Side-chain replacements in a minibinder against a Catenuloplanes DUF397 domain-containing protein

Target sequence: MRGATDEPVDAVIEHRAARRTVEAHETRGHCGLICRSDPAACTQIIWAREYLARRGELDQVAAVAAGEKEREMLHTQDASTIVGWQKGRRCDNSGPNCVEVASVPTGVAMRNSAAPTGPALQFTPEEWNTFLASAKDGDFDHLTTA

Starting binder, 81 residues: NRERYLIEIITENGNKYYLTLDQLKDGRWTASLQKEGSKERISFPIPIYNPDFIIDEYIERIEKKEKVKEVKPKLLKRETQ

The two are predicted to dock like this:
């Protein structure tokens, strides 16, 4: 972690906002709810690109975001070619709509059993193991019930 | 253009938050968040150019305590320049 204790709060926030703006436009084409989806009309992306370019960071930030988009596309490839899908033990007692997982050469794949020919996410073994540990710690329990 | 938005954030617990976003002449945005029924208002620390970054930061803050159910933006004002 870089020490930012010398930097003004303004500069830290502006830098983070500029990076997030470029990343959002590279991955999804817009900043969010307020941003127009047309990049030529979005003054925020124009500002953010200039901000990062003056710091020598624009090419790196844009390349990382583009690489993340490409990896996501590869990780959401068609689940129909993967075999050996498994449901958890509690699902076997409950019904048809479950998370299913499968072993693949690159790690673990995951899908919604209600969409067996739809997209499947793929994770490396390290990503999967970290997710499992976090789930066992209760880190995601708040995402469903009140 | 100079715009003003009201963002209603409704949680699964039934709480409601009001996020006001105001665009300045230079294109930067100011914001504050207020929970319905509370006198407390939490201002964003500085004006910045990305209002969606502001929205994301406030949603993350709320989601540390409760799940967000719905986010309803409403444009209140637009001034042409």
């Amino acid at each position: 972690m870089r020490g930012a204790t010398d930097e003004p709060v303004d500069a830290v926030i502006e830098h983070r906002a500029a990076r997030r703006t470029v990343e959002a436009h590279e991955t999804r084409g817009h900043c969010g709810l307020i941003c127009r989806s047309d990049p030529a009309a979005c003054t925020q992306i124009i500002w953010a690109r200039e901000y990062l370019a003056r710091r020598g960071e624009l090419d790196q930030v844009a390349a990382v975001a583009a690489g993340e988009k490409e990896r996501e596309m590869l990780h959401t490839q068609d689940a129909s070619t993967i075999v050996g899908w498994q449901k958890g033990r509690r699902c076997d007692n409950s019904g048809p709509n479950c998370v299913e997982v499968a072993s693949v050469p690159t790690g673990v794949a995951m899908r919604n059993s209600a969409a067996p020919t739809g997209p499947a996410l793929q994770f490396t073994p390290e990503e999967w193991n970290t997710f499992l540990a976090s789930a066992k710690d209760g880190d995601f329990d708040h995402l469903t019930t009140a | 253009n100079r715009e003003r938005y009201l963002i209603e954030i409704i949680t699964e617990n039934g709480n409601k938050y009001y996020l006001t976003l105001d665009q300045l002449k230079d294109g930067r945005w100011t914001a504050s968040l207020q929970k319905e029924g509370s006198k407390e208002r939490i201002s964003f620390p500085i004006p910045i150019y990305n209002p969606d970054f502001i929205i994301d930061e406030y949603i993350e803050r709320i989601e540390k305590k409760e799940k967000v159910k719905e986010v309803k933006p409403k444009l209140l004002k637009r001034e042409t320049q």

The site comprised a target helix carrying Asp10, Ile13, Arg16, Ala17, Arg20 and Thr21, the stretch from Cys31 to Cys35, and helical Gln44 and Trp47. The binder met it mainly through a loop and the helix that followed. All structures and binding outcomes here came from prediction, not experiment. Each variant was compared with the parent sequence, the best design up to that point, and every replacement was in the binder.

Asp56Glu changed a helix residue that only grazed target Arg28. Computed binding went up, and this variant became the parent sequence. Glu56 formed salt bridges with target Arg20 and Arg28, while binder Asp52 gained a hydrogen bond to target Gln44 and binder Ile55 reached target Leu33. Glutamate's longer reach and better fit to a helix may both have contributed.

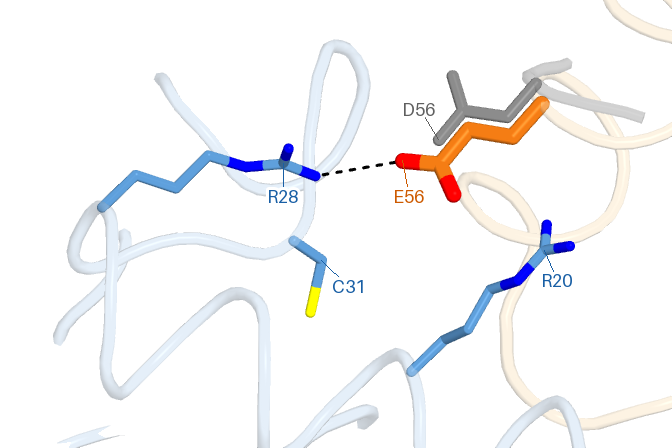
Asp56Glu near target Arg20, Arg28 and Cys31, with the old side chain gray, the new one orange and target residues blue. The close-ups each come from a single predicted structure, whose polar contacts are dashed; a bond that most other predictions lack is treated as absent in the text.

Pro45Glu and Glu56Pro altered a loop residue resting on target Ile13 and the glutamate paired with the arginines. The pair was predicted to be very harmful. No reliable complex emerged. Proline probably disrupted the helix, though its effect was not separated from that of Glu45.

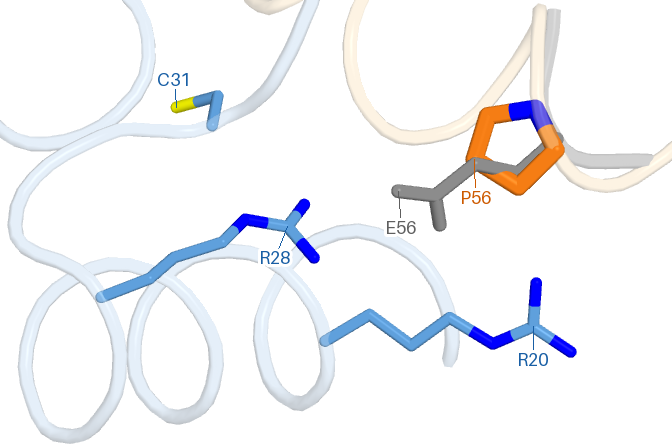
Glu56Pro overlaid on the parent's pose, near target Arg20, Arg28 and Cys31.

Phe53Asn replaced a helix ring lying against target Arg16, Ala17 and Arg20. Computed binding fell sharply. Asn53 hydrogen-bonded to target Thr21 and the Ala17 backbone but left both arginines, and binder Pro51, Asp52 and Ile55 lost contacts. The new polar bonds apparently could not substitute for a broad nonpolar face.

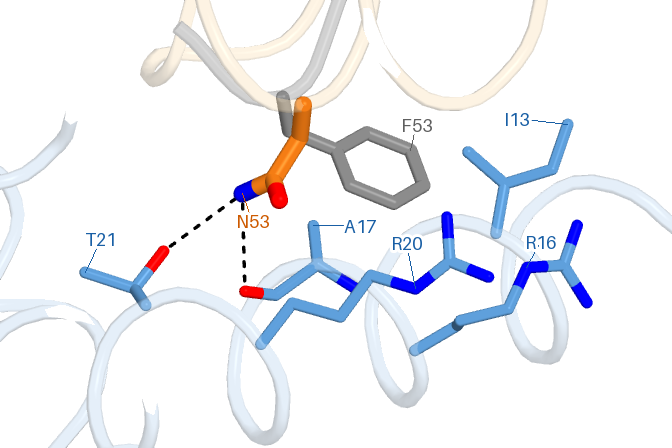
Phe53Asn beside target Arg16, Ala17, Arg20 and Thr21.

Tyr49Phe and Glu57Gln changed a loop ring against target Trp47 and a helix residue salt-bridged to target Arg16 and Arg20. Together they were predicted to be helpful, and both entered the parent sequence. Phe49 stayed on Trp47, while Gln57 only brushed the arginines. The hydroxyl and these salt bridges seemed dispensable, but the contacts did not explain the gain.

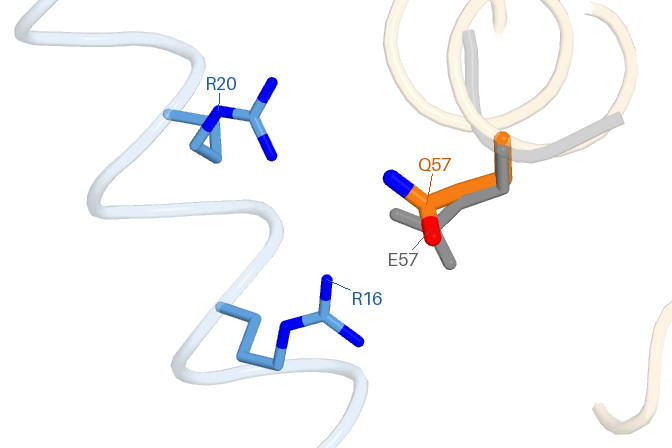
Glu57Gln beside target Arg16 and Arg20.

Asp52Tyr replaced a residue near the start of the binder's helix, nestled against target Cys31 to Ile34 and hydrogen-bonded to Gln44 and the backbone of Leu33, Ile34 and Cys35. Computed binding dropped steeply. The model found no dependable pose, plausibly because a bulky ring could not reproduce the compact carboxylate's bonds.

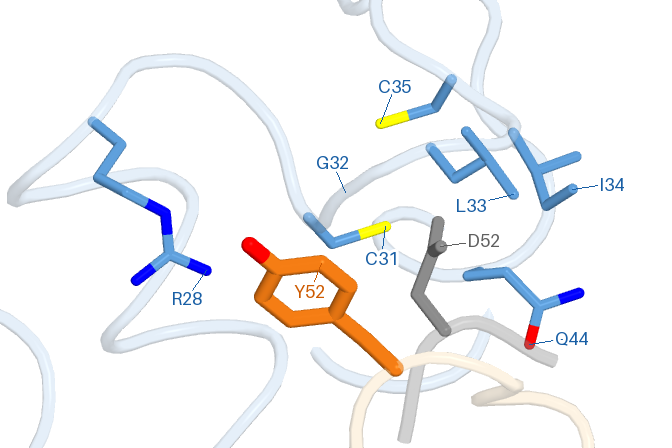
Asp52Tyr near target Cys31 to Cys35 and Gln44.

Glu3Tyr changed a first-strand residue that formed a salt bridge with target Arg36. It was predicted to be harmful. Tyr3 found no lasting contact, and binder Glu60 also lost its salt bridge to target Arg20. Charge pairing at the edge of the site probably contributed some support.

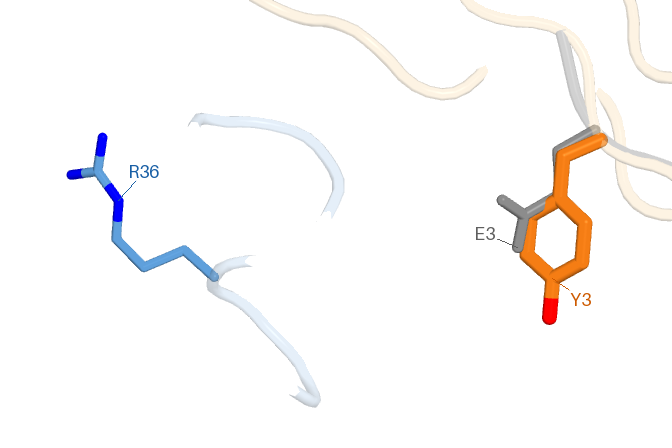
Glu3Tyr near target Arg36.

Ile46Phe enlarged a loop residue touching target Asp10 and Ile13. The replacement was predicted to be harmless, with no clear gain, and was not kept. Phe46 added target Val9 to those contacts, but binder Pro45 lost Ile13, so the changes may have cancelled.

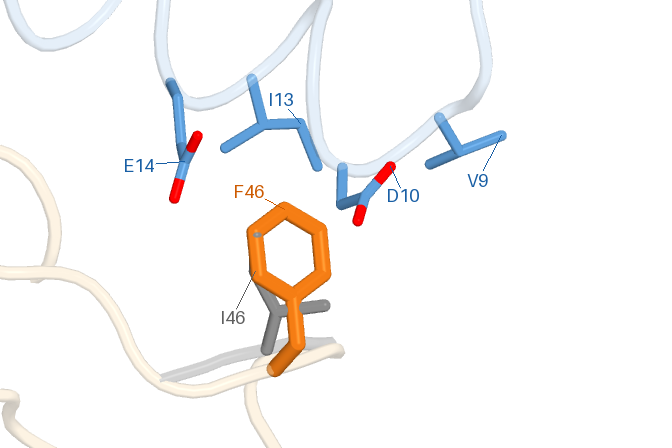
Ile46Phe beside target Val9, Asp10 and Ile13.

Glu56Lys and Glu60Ser replaced helix glutamates that were then both paired with target Arg20. Computed binding stayed about level, and the parent sequence stood. Lys56 hydrogen-bonded to the target Cys31 backbone despite lying near the like charge of Arg28, and Ser60 had no stable partner. Neither salt bridge appeared essential.

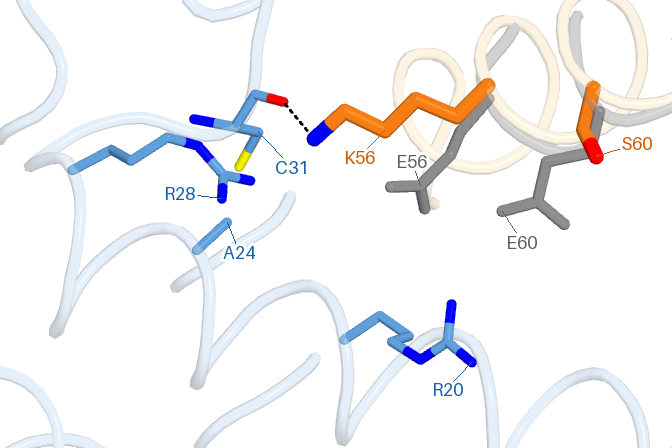
Glu56Lys and Glu60Ser near target Arg20, Arg28 and Cys31.

Ile48Ala shortened a loop residue in only light contact with target Ile13, Glu14 and Ala17. The prediction was that this was severely harmful. No trustworthy pose remained. Such faint contacts did not explain the loss; isoleucine may have supported the loop's shape.

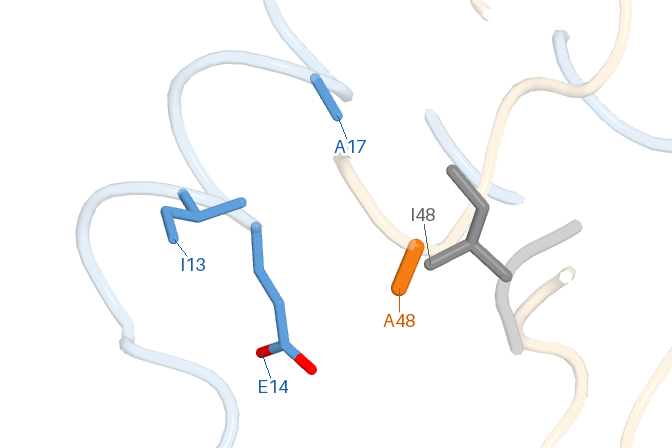
Ile48Ala near target Ile13, Glu14 and Ala17.

Asn50His changed a loop residue that touched target Ala17 and Trp47 and hydrogen-bonded to Thr21, while Asp52Val replaced the aspartate bonded to the target backbone. Computed binding went far down. The complex could not be placed confidently. Valine's side chain cannot accept hydrogen bonds, and histidine may have crowded its neighbours.

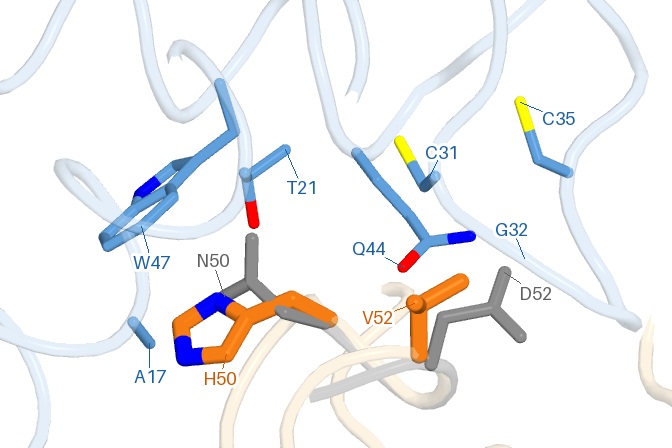
Asn50His and Asp52Val overlaid on the parent's pose, near target Thr21, Cys35, Gln44 and Trp47.

Asp52Asn exchanged the same backbone-bonded carboxylate for an amide of similar size. This was predicted to be strongly harmful. Asn52 kept hydrogen bonds to target Leu33, Ile34 and Gln44 but lost the one to Cys35. The backbone NH groups at the start of that short target helix probably favored a charged group whose oxygens could both accept bonds.

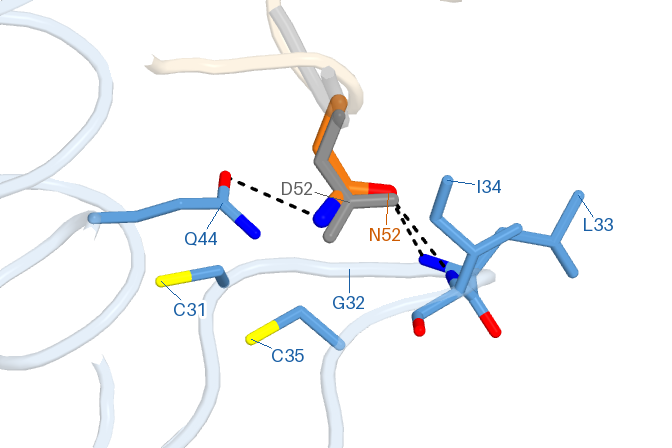
Asp52Asn beside target Leu33, Ile34, Cys35 and Gln44.

Asp52Gln and Phe53Trp enlarged both that aspartate and the ring against target Arg16, Ala17 and Arg20. A large fall in computed binding followed. There was no credible pose. Losing the carboxylate could have sufficed, so tryptophan's own effect remained unknown.

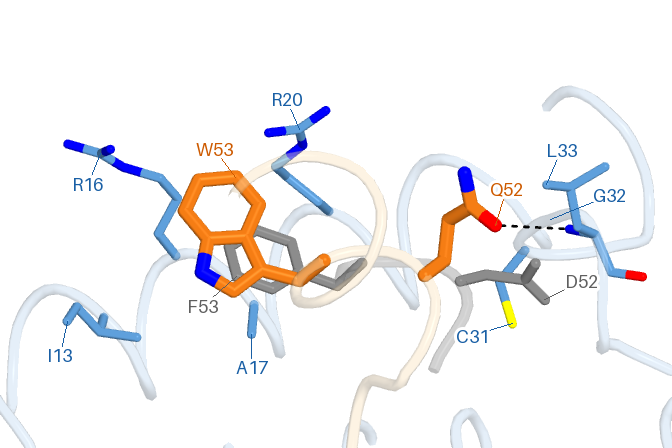
Asp52Gln and Phe53Trp near target Arg16, Arg20, Cys31 and Leu33.

Ile48Met and Val71Ser changed the loop residue skimming target Ile13, Glu14 and Ala17 and a strand residue just reaching target Leu33. The combination was predicted to be highly harmful. The binder had no well-defined placement. Both branched hydrophobic residues may have braced the binder's structure, but their sparse target contacts offered no explanation.

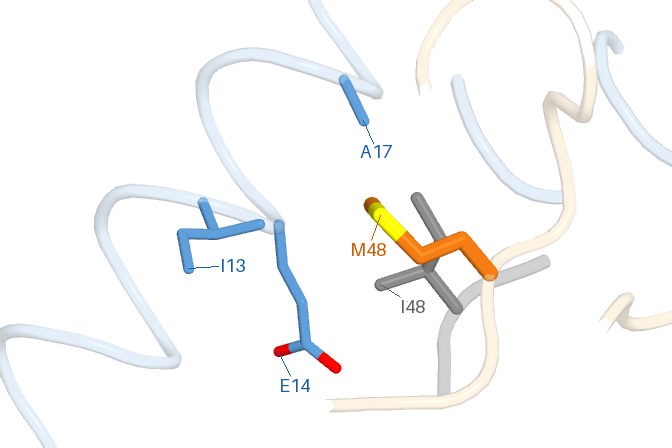
Ile48Met near target Ile13, Glu14 and Ala17.

Ile46Lys, at the contact with target Asp10 and Ile13, was combined with Asp52Asn at the backbone-bonding position. Computed binding went down heavily. Lys46 touched only target Val9, binder Ile48 settled against Ile13, and Asn52 again missed Cys35. Because Asp52Asn alone had caused a large predicted loss, the lysine could not be judged.

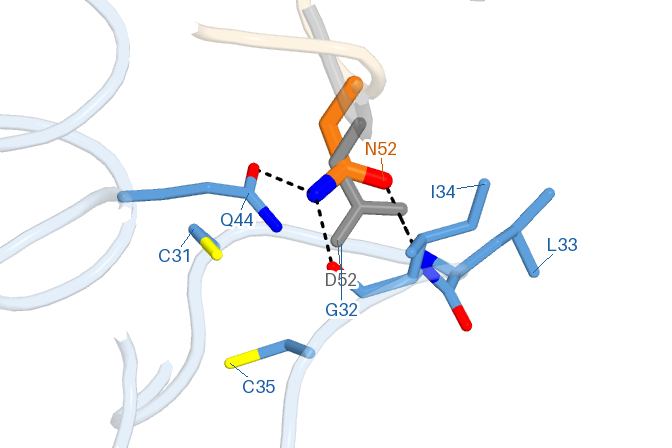
Asp52Asn, from the variant also carrying Ile46Lys, beside target Cys31 to Cys35 and Gln44.

Phe49Asp and Asn50Lys put charges into neighbouring loop positions that both touched target Trp47, the latter also meeting Ala17 and Thr21. They were predicted to be very harmful. The binder shifted: Asp49 had no steady partner, Lys50 lay against target Thr43 and Gln44, and binder Phe44, Pro45 and Ile46 lost contacts on the Asp10 and Ile13 patch. Charged groups likely suited the tryptophan's surroundings poorly.

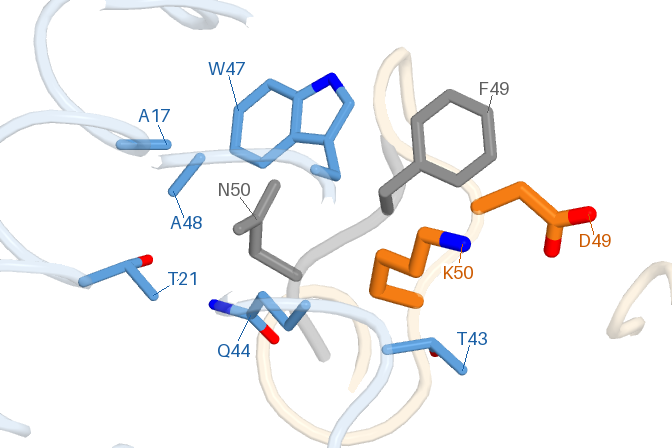
Phe49Asp and Asn50Lys near target Thr43, Gln44 and Trp47.

Asn50Ala and Glu56Gln altered the loop residue hydrogen-bonded to target Thr21 and a helix residue salt-bridged to target Arg20. Computed binding rose, and the parent sequence took both. Ala50 sat lightly among target Ala17, Thr21, Gln44 and Trp47, and Gln56 merely grazed Arg20. Alanine may have eased a tight fit or avoided burying a polar group, but neither replacement was tested alone.

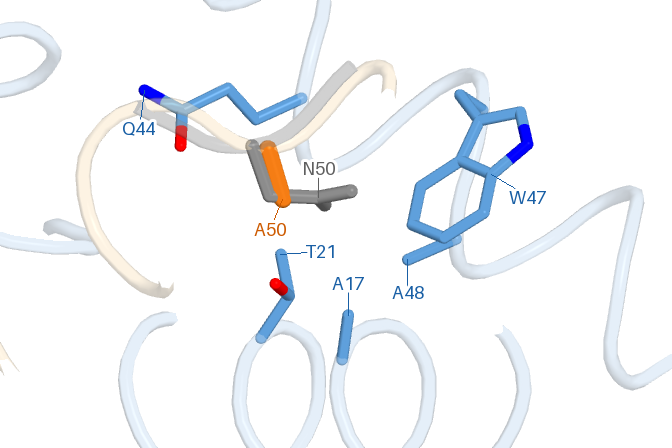
Asn50Ala among target Ala17, Thr21, Gln44 and Trp47.

Ala50Val enlarged that lightly touching alanine, and Phe53Met replaced the ring on target Arg16, Ala17 and Arg20. Computed binding declined sharply. No convincing complex formed in the model. A branched side chain may have been too large at position 50, and the ring's loss may have added to the damage.

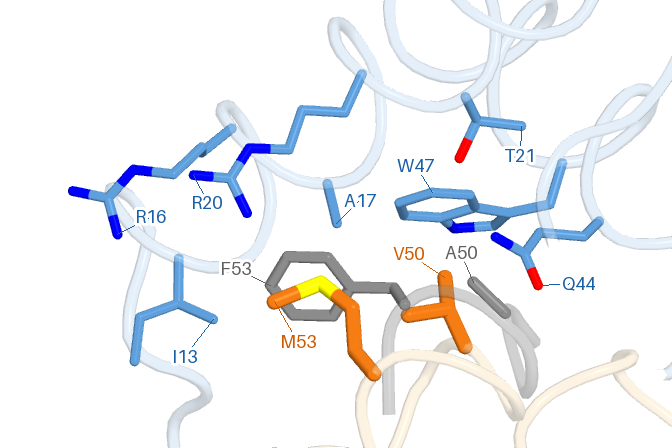
Ala50Val and Phe53Met near target Ala17, Arg20, Thr21 and Trp47.

Phe53Met was next paired with Ile55Met, at a helix position against target Leu33 and Ile34. This variant was predicted to be harmful. Met55 kept those partners, Met53 lost target Arg16 while reaching Thr21 and Cys31, and binder Asp52 lost its packing against Leu33. Flexible chains probably fitted less snugly. The milder loss suggested that Val50 had contributed to the preceding result.

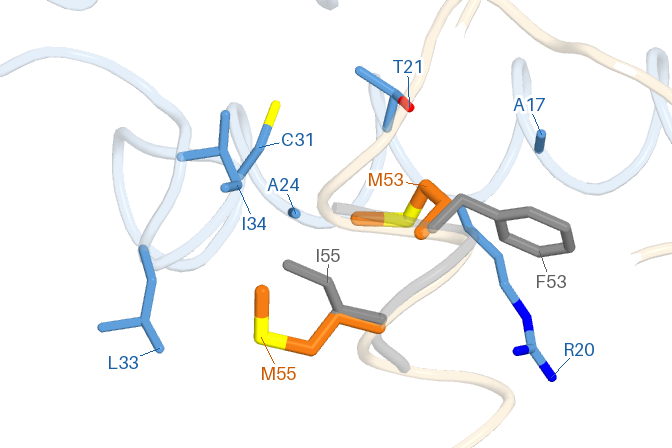
Phe53Met and Ile55Met near target Ala17, Arg20, Leu33 and Ile34.

Asp52Arg and Gln57Tyr changed the backbone-bonded aspartate and a helix residue at the fringe of target Arg16 and Arg20. They were predicted to be severely harmful. No pose could be assigned with confidence. A long, positive hydrogen-bond donor presumably could not do aspartate's job, which left tyrosine's effect unresolved.

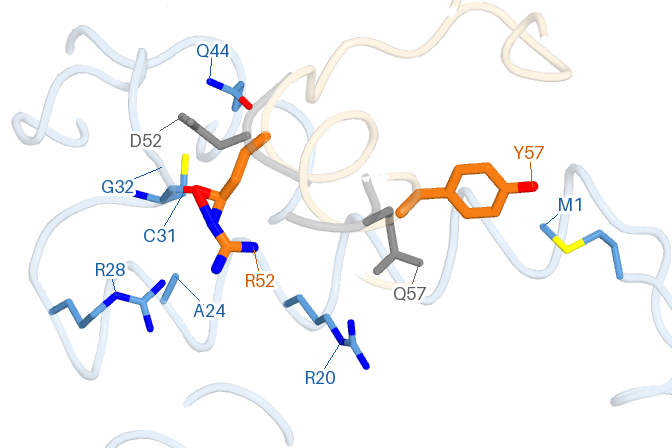
Asp52Arg and Gln57Tyr near target Arg20, Cys31, Gly32 and Gln44.

The best design overall carried Tyr49Phe, Asn50Ala, Asp56Gln and Glu57Gln relative to the start. Its computed binding was far better than the starting binder's, and its interface was predicted with confidence.

Final binder: NRERYLIEIITENGNKYYLTLDQLKDGRWTASLQKEGSKERISFPIPIFAPDFIIQQYIERIEKKEKVKEVKPKLLKRETQ

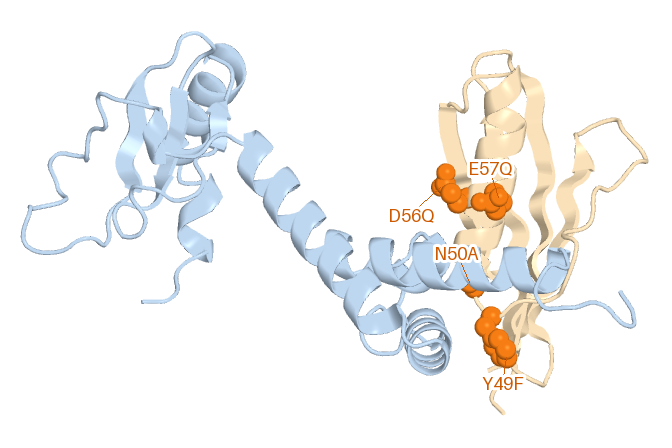
The final complex, with the target pale blue, the binder pale orange and side chains that differ from the start as orange spheres.

Above all, the predictions favored aspartate at binder position 52, bonded to target Gln44 and the backbone of Leu33 to Cys35; even asparagine was a poor substitute. They also favored phenylalanine at 53 against target Arg16, Ala17 and Arg20, and isoleucine at 48 despite its faint contacts. The best design placed Phe49 on target Trp47 with a small Ala50 beside it, although the evidence for both came from paired replacements.

Nonpolar binder residues completed the interface: Phe44, Pro45 and Ile46 on target Ile13, and Tyr5, Pro51, Ile55 and Val71 around target Leu33 and Ile34. Position 46 also accepted phenylalanine. Glu3 was worth retaining for target Arg36, whereas salt bridges from positions 56, 57 and 60 appeared optional, and neutral glutamines served at 56 and 57. The predictions argued against any tested change at 52, a small polar residue at 53 and trimming Ile48. Less certainly, they argued against bulk at 50, charges at 49 and 50, and proline within the helix.